# Fitting a Minibinder to PTS Transporter Subunit EIIB

The surface to be covered is a set of strands and a neighbouring loop on PTS transporter subunit EIIB from Reinekea. A 63-residue minibinder lays two helices across it.

Target sequence: MPEGGVAAEPADSVQPTAASPEHQQRASALLQELGGKDNVIGVLACATSRLRIELRQETQLDDTVLKTLGVTHVMKISDQVVHLLMGEQAADTEQALQSLLA

Starting binder: GPTVREVFEDFSQFSIEFVFYVDRESKKMSPEERREFLRTWGGVFLKQYPIFLEQVKEALAAQ

A model of the two together, with the target as the first chain:
């Protein structure tokens, strides 16, 4: 029986989705840098190029780690408000972070 | 998308916070460090301007 007649495979190992595991992993690592889910009060993508983050407590932000996660610059407004400049990745990163915080 | 008003309000808030941040941080630095810091962050601000202008154009087109 040739293999070409059956196309009903219920389990697709490859998902053609907009979100990838790498985006989720990047957001998870970023969340750890921000002090974890319990430390992040709010995330807002501004002008699709930066994230405004509210924190419960100040955290040390490692610039080298943040650069590997797509953050080009950090603007620390106060102990509890920081902006992460992320360029084009800001909107997708906000969406992933909001999902993890939910 | 955001309205024209929302685009202007966002950029105005960013500009206010940017000036506050840059002024405060530059005062902690030696003159040599300050020169590099201002050059870097001036570049950061200049990159935000065309993003803002594009958002204004998009919001106007949606009216």

Every structure here, and every gain, loss or tie in binding, is a computational estimate rather than a measurement. All replacements are in the binder, and each variant is compared with the baseline, the best design so far.

## Helix 2 and the ends of the helix 1 face

Does Q48R, in helix 2, affect binding? Prediction: it seems to, and binding weakens. Q48 hydrogen-bonds to target S49, whereas the variant cannot be placed reliably. Repulsion from nearby target R50 is a plausible cause.

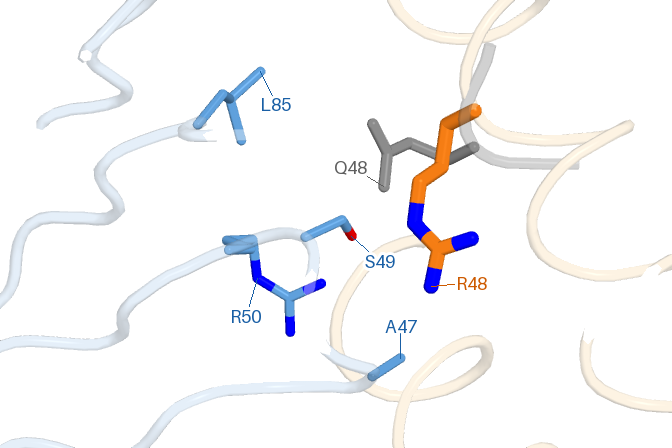
Q48R beside target S49 and R50, with the old side chain gray, the new one orange and target residues blue. These views use one predicted model apiece and draw its polar contacts as dashes; the description keeps to bonds found in a majority of the models.

Would F52W, also in helix 2, be worth keeping? Prediction: not especially, as binding barely changes. Neither ring holds a contact with the target, although binder D10 gains a hydrogen bond to the backbone of target A47.

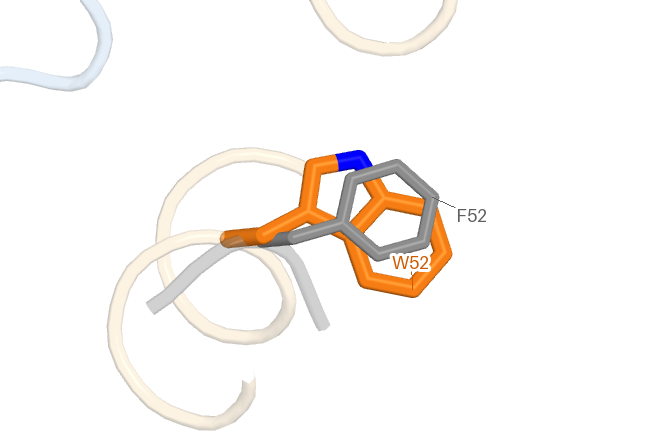
F52W, with no target residue near enough to draw.

Is W41M likely to reinforce the interaction? Prediction: no, it likely undermines it. W41 in helix 2 rests against target H73, V74 and M75, and no dependable binding arrangement emerges with methionine. A slim, flexible chain probably cannot cover the same patch as a broad ring.

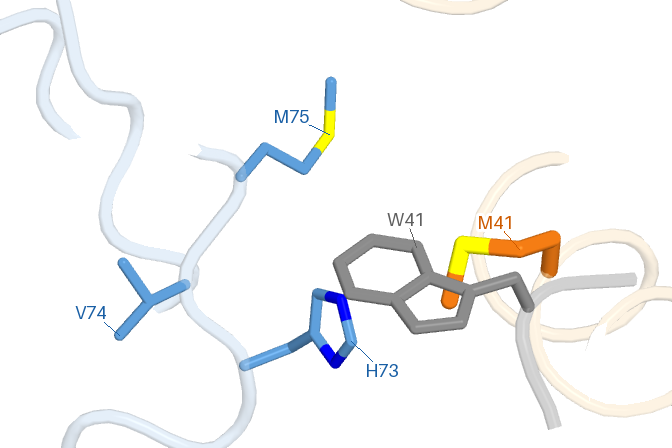
W41M beside target H73, V74 and M75.

Will D10P+F20L+R24L, in helix 1, let the binder engage more strongly? Prediction: no, far less strongly. In the baseline, D10 forms a salt bridge with target R50, F20 leans on target I77, and R24 hydrogen-bonds to the backbone of target K76 and I77. The variant's placement is uncertain. Proline may also disturb the helix, but no single replacement can be blamed.

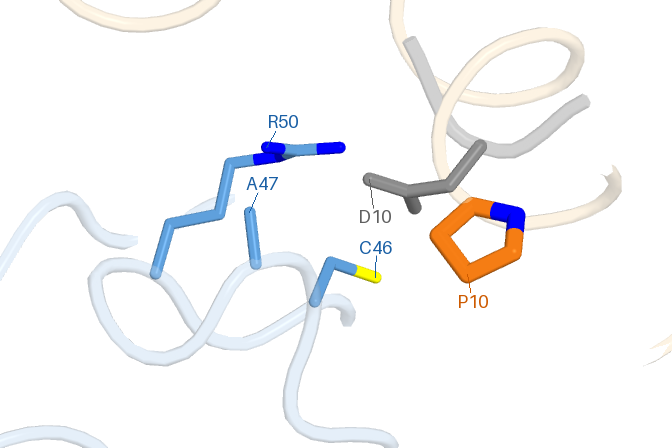
D10P near target C46, A47 and R50.

Does T40I+K47V+Q48E, in helix 2, make the binder bind better? Prediction: yes, binding goes up, and this becomes the baseline. E48 keeps the hydrogen bond to target S49 and adds packing and a salt bridge with target R50. Position 40 only grazes target H73 either way, and position 47 has no lasting contact. Charge pairing is the likeliest explanation and fits the Q48R result, though Q48E is never tested alone.

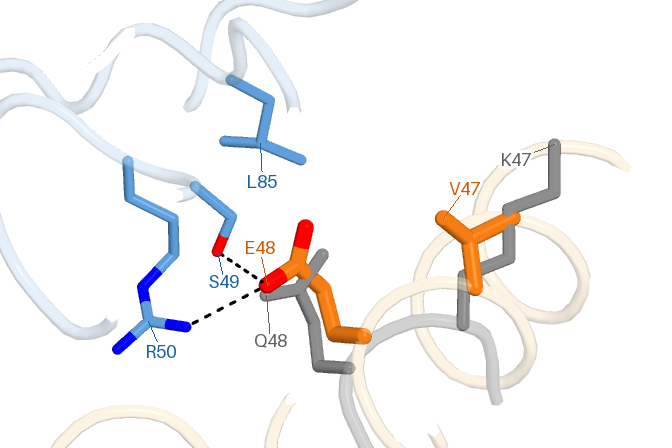
Q48E and K47V with target S49, R50 and L85.

Does P50R, in the binder's helix 2, hurt or help? Prediction: it helps, and it joins the baseline. Neither side chain steadily touches the target, and binder V44 loses its packing against target L85, so the contacts do not explain the gain. Removing a proline may steady the helix.

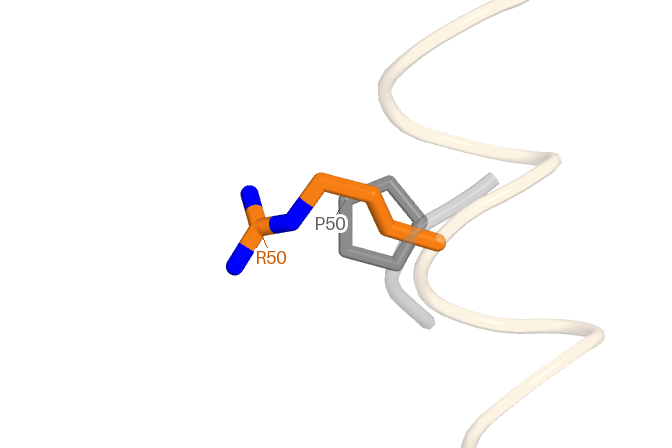
Binder P50R, with no target residue within drawing range.

## The strand around target I77 and the loop at target A47

Does F20L+Y21R+Q55A change how well the binder holds on? Prediction: it seems to, and binding weakens greatly. Y21 in helix 1 hydrogen-bonds to the backbone of target V74 and lies against target M75 and K76, while F20 meets target I77 and Q55 in helix 2 meets target A47. The variant has no trustworthy modelled position, and the three effects cannot be separated.

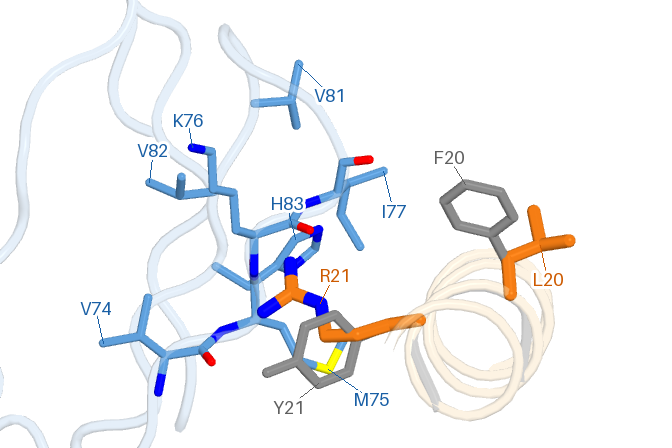
Y21R and F20L overlaid on the earlier design's pose, beside target V74, M75, K76 and I77.

If I51L were adopted in helix 2, would it earn its place? Prediction: no, binding declines. Isoleucine sits against target A47, whereas leucine only brushes target S49. The two are equal in size, so shape probably matters here.

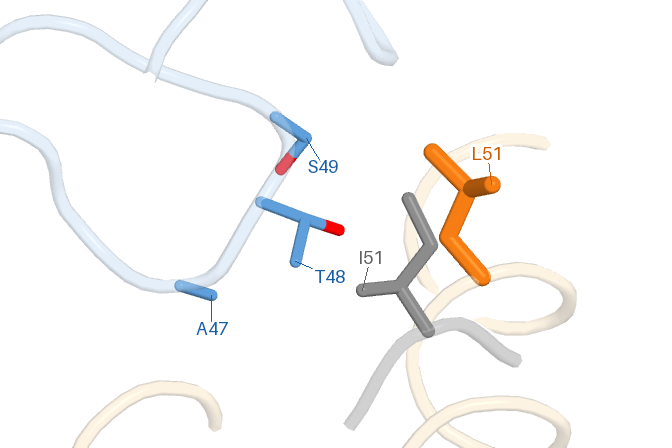
I51L beside target A47, T48 and S49.

Is the interaction likely to be reinforced by E17N+F20L+R24L? Prediction: no, likely undermined. In helix 1, N17 still touches target I77 but lacks the glutamate's salt bridge to target R52 and hydrogen bond to target H83. Neither leucine finds a steady partner, and binder Y21 loses contact with target K76. Any of these losses could contribute.

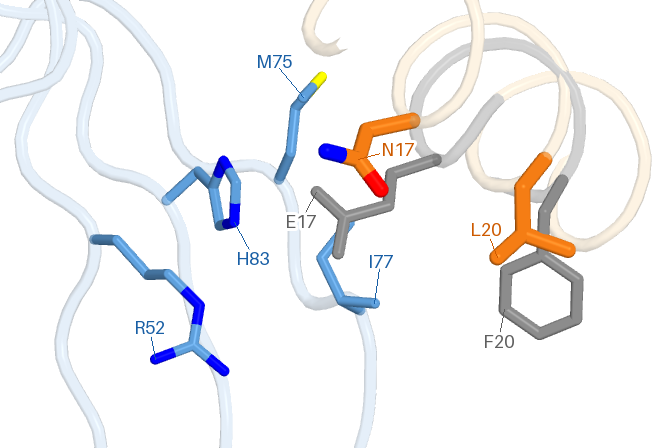
E17N and F20L with target R52, I77 and H83.

Will R24F alone give a stronger grip? Prediction: no, a weaker one. A phenylalanine side chain cannot donate arginine's hydrogen bonds to the backbone of target K76 and I77, and it makes no lasting contact instead. Binder E17 also loses its salt bridge to target R52, and F20 its packing against target I77, suggesting that R24 secures this stretch of helix.

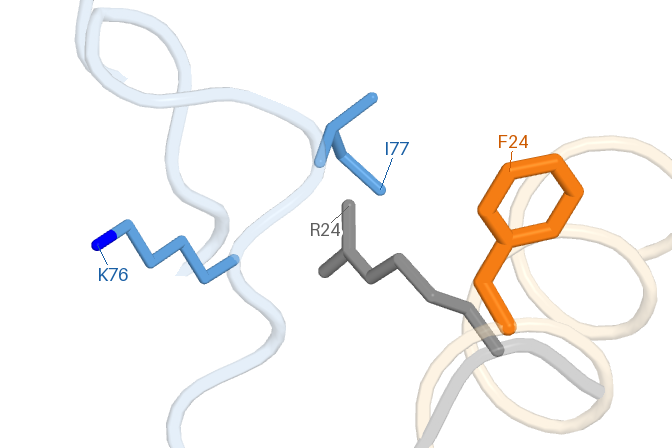
R24F beside target K76 and I77.

Does F20Y improve binding? Prediction: no, it stays about the same. Both rings rest on target I77, and the added hydroxyl appears to contribute little. The baseline keeps F20.

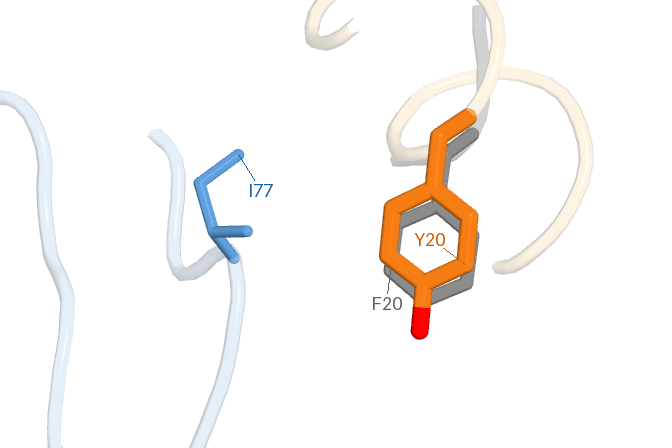
F20Y beside target I77.

Is F18V, in helix 1, a help or a hindrance? Prediction: a hindrance. Both side chains touch target M75, but binder F20 comes away from target I77 while V44 regains target L85. The smaller residue may alter how the helices sit.

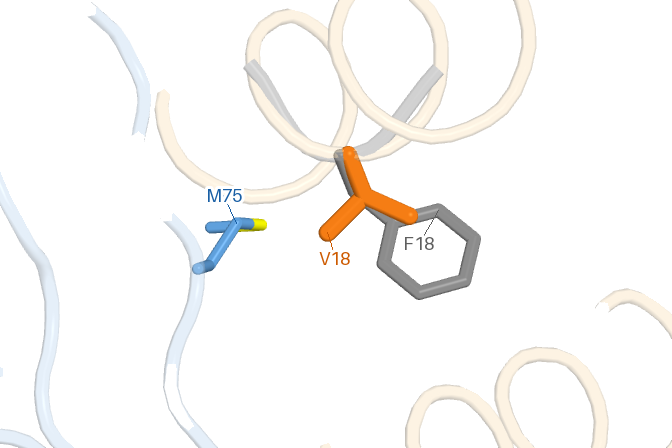
F18V beside target M75.

## Around target R50, R52 and M75

Does D10E+E17T+E48T have any effect on binding? Prediction: it seems to, and binding falls sharply. The salt bridges from D10 and E48 to target R50 disappear, as does the one from E17 to target R52, along with the hydrogen bonds to target S49 and H83. E10 now rests on target A47, which binder Q55 leaves. T17 retains only target I77, and T48 has no steady partner. The combined loss of charge pairing probably matters.

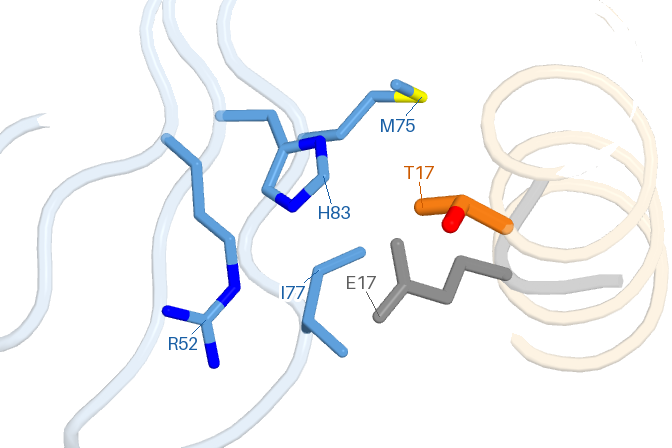
E17T with target R52, I77 and H83.

Would E17V+Y21D+I51S be worth adopting? Prediction: no, binding declines steeply. The binder settles in a different position, with V17 against target C46 and S51 lacking the isoleucine's contact. D21 pairs with target R52, hydrogen-bonds to target H83 and touches target V81. These new contacts apparently cannot make up for the original fit.

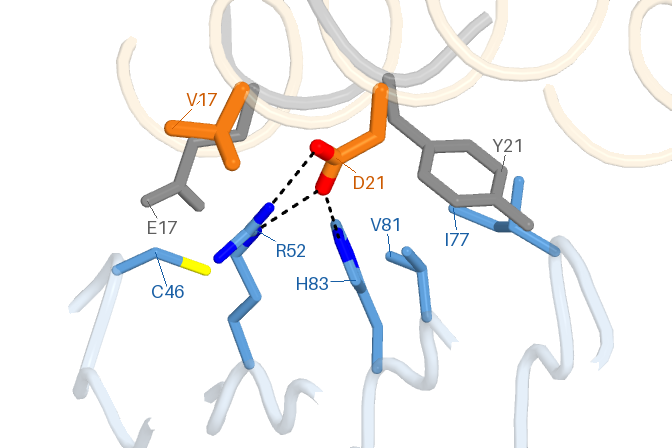
Y21D and E17V near target C46, R52, V81 and H83, with the old binder overlaid on the new pose.

Is E17L+D23E+F52W likely to strengthen the interaction? Prediction: yes, and all three enter the baseline. L17 keeps the contact with target I77 while giving up the polar bonds to target R52 and H83. Binder positions 23 and 52 have no steady contacts before or after, and packing is lost between F18 and target M75 and between Q55 and target A47. The contacts leave this gain unexplained. Leucine may suit both the helix and its nonpolar neighbour better than asparagine, threonine or valine, but none is tested alone.

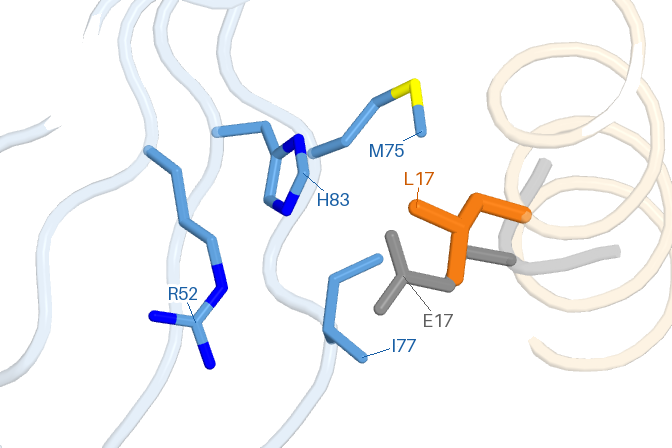
E17L with target R52, M75, I77 and H83.

Will D10M+F14D+V44Q let the binder hold the target more tightly? Prediction: no, far less tightly. In the baseline, D10 pairs with target R50, F14 in helix 1 lies across target R50 and M75, and V44 in helix 2 meets target H73. No reliable arrangement emerges for the variant. Losing a salt bridge while making two nonpolar contacts polar is a plausible cause.

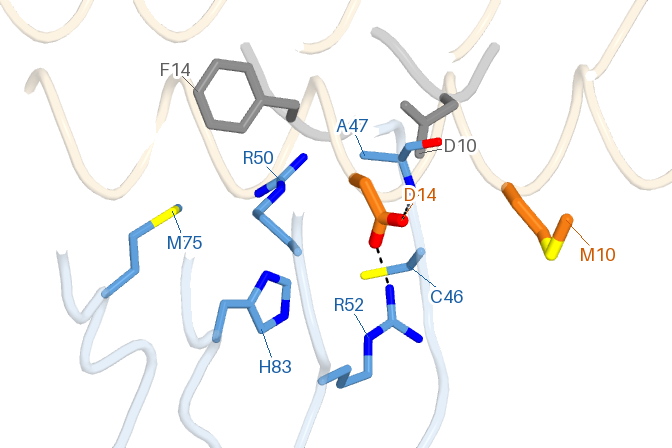
F14D and D10M near target A47, R50 and M75.

Does F14L+F18Y+Y21F make for better binding? Prediction: no, much worse. L14 keeps target R50 but trades target M75 for A47, while Y18 presses more closely on that methionine. F21 also touches it, but loses the hydrogen bond to target V74 and the contact with target K76. Binder D10 loses its salt bridge and F20 its packing too. The missing hydroxyl at position 21 may be only part of the cost.

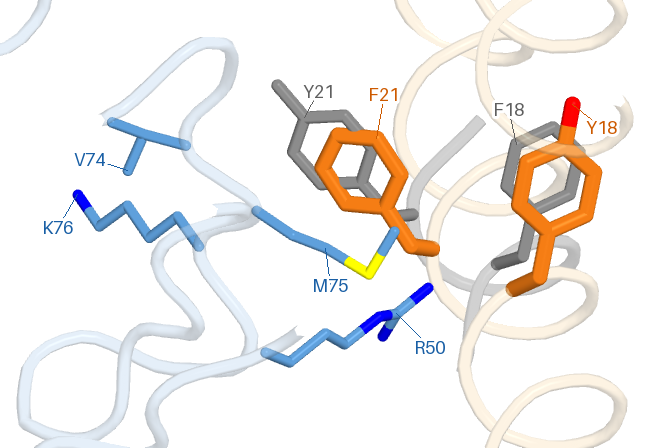
Y21F and F18Y with target V74, M75 and K76.

On this baseline, does F20Y hurt or help? Prediction: neither. Tyrosine only skims target I77, where phenylalanine sits closely, so this contact seems to tolerate some loosening. F20 stays.

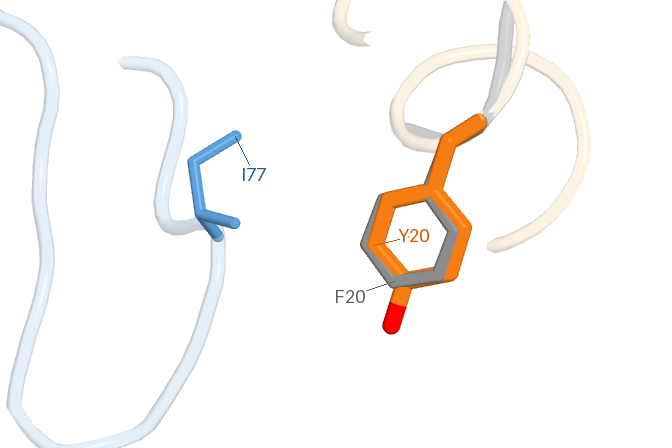
F20Y next to target I77.

## The whole interface

The best design carries E17L+D23E+T40I+K47V+Q48E+P50R+F52W and is predicted to bind far better than the start.

Final binder: GPTVREVFEDFSQFSILFVFYVERESKKMSPEERREFLRIWGGVFLVEYRIWLEQVKEALAAQ

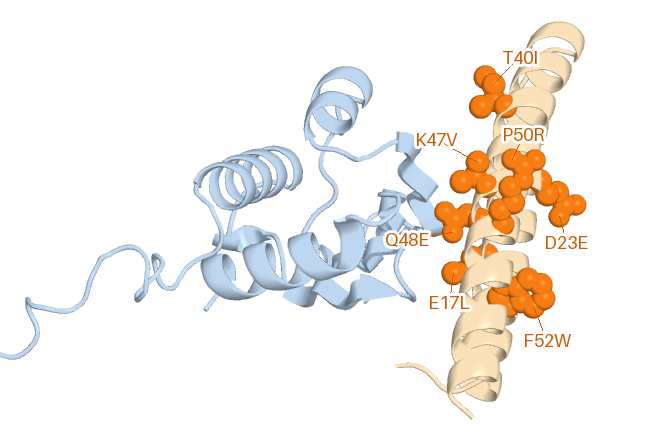
The final complex, with the target pale blue, the binder pale orange and side chains that differ from the start as orange spheres.

What does this target want from a binder? The predictions favor acidic side chains at binder positions 10 and 48, both paired with target R50. They favor broad rings at F14, Y21 and W41 around target M75, with the Y21 hydroxyl and the R24 side chain hydrogen-bonding to the backbone of that strand. Target I77 is covered by L17 and by position 20, where phenylalanine and tyrosine do about equally well. V44 rests on target H73, I51 ends up against target S49, and Q55 hydrogen-bonds to target T48.

The predictions argue against arginine at binder position 48, methionine at 41, valine at 18, phenylalanine at 24 and leucine at 51, and they prefer arginine to proline at 50. Less certainly, because the evidence comes from combined replacements, they discourage putting charges in place of the rings at 14 and 21 or removing several salt bridges at once.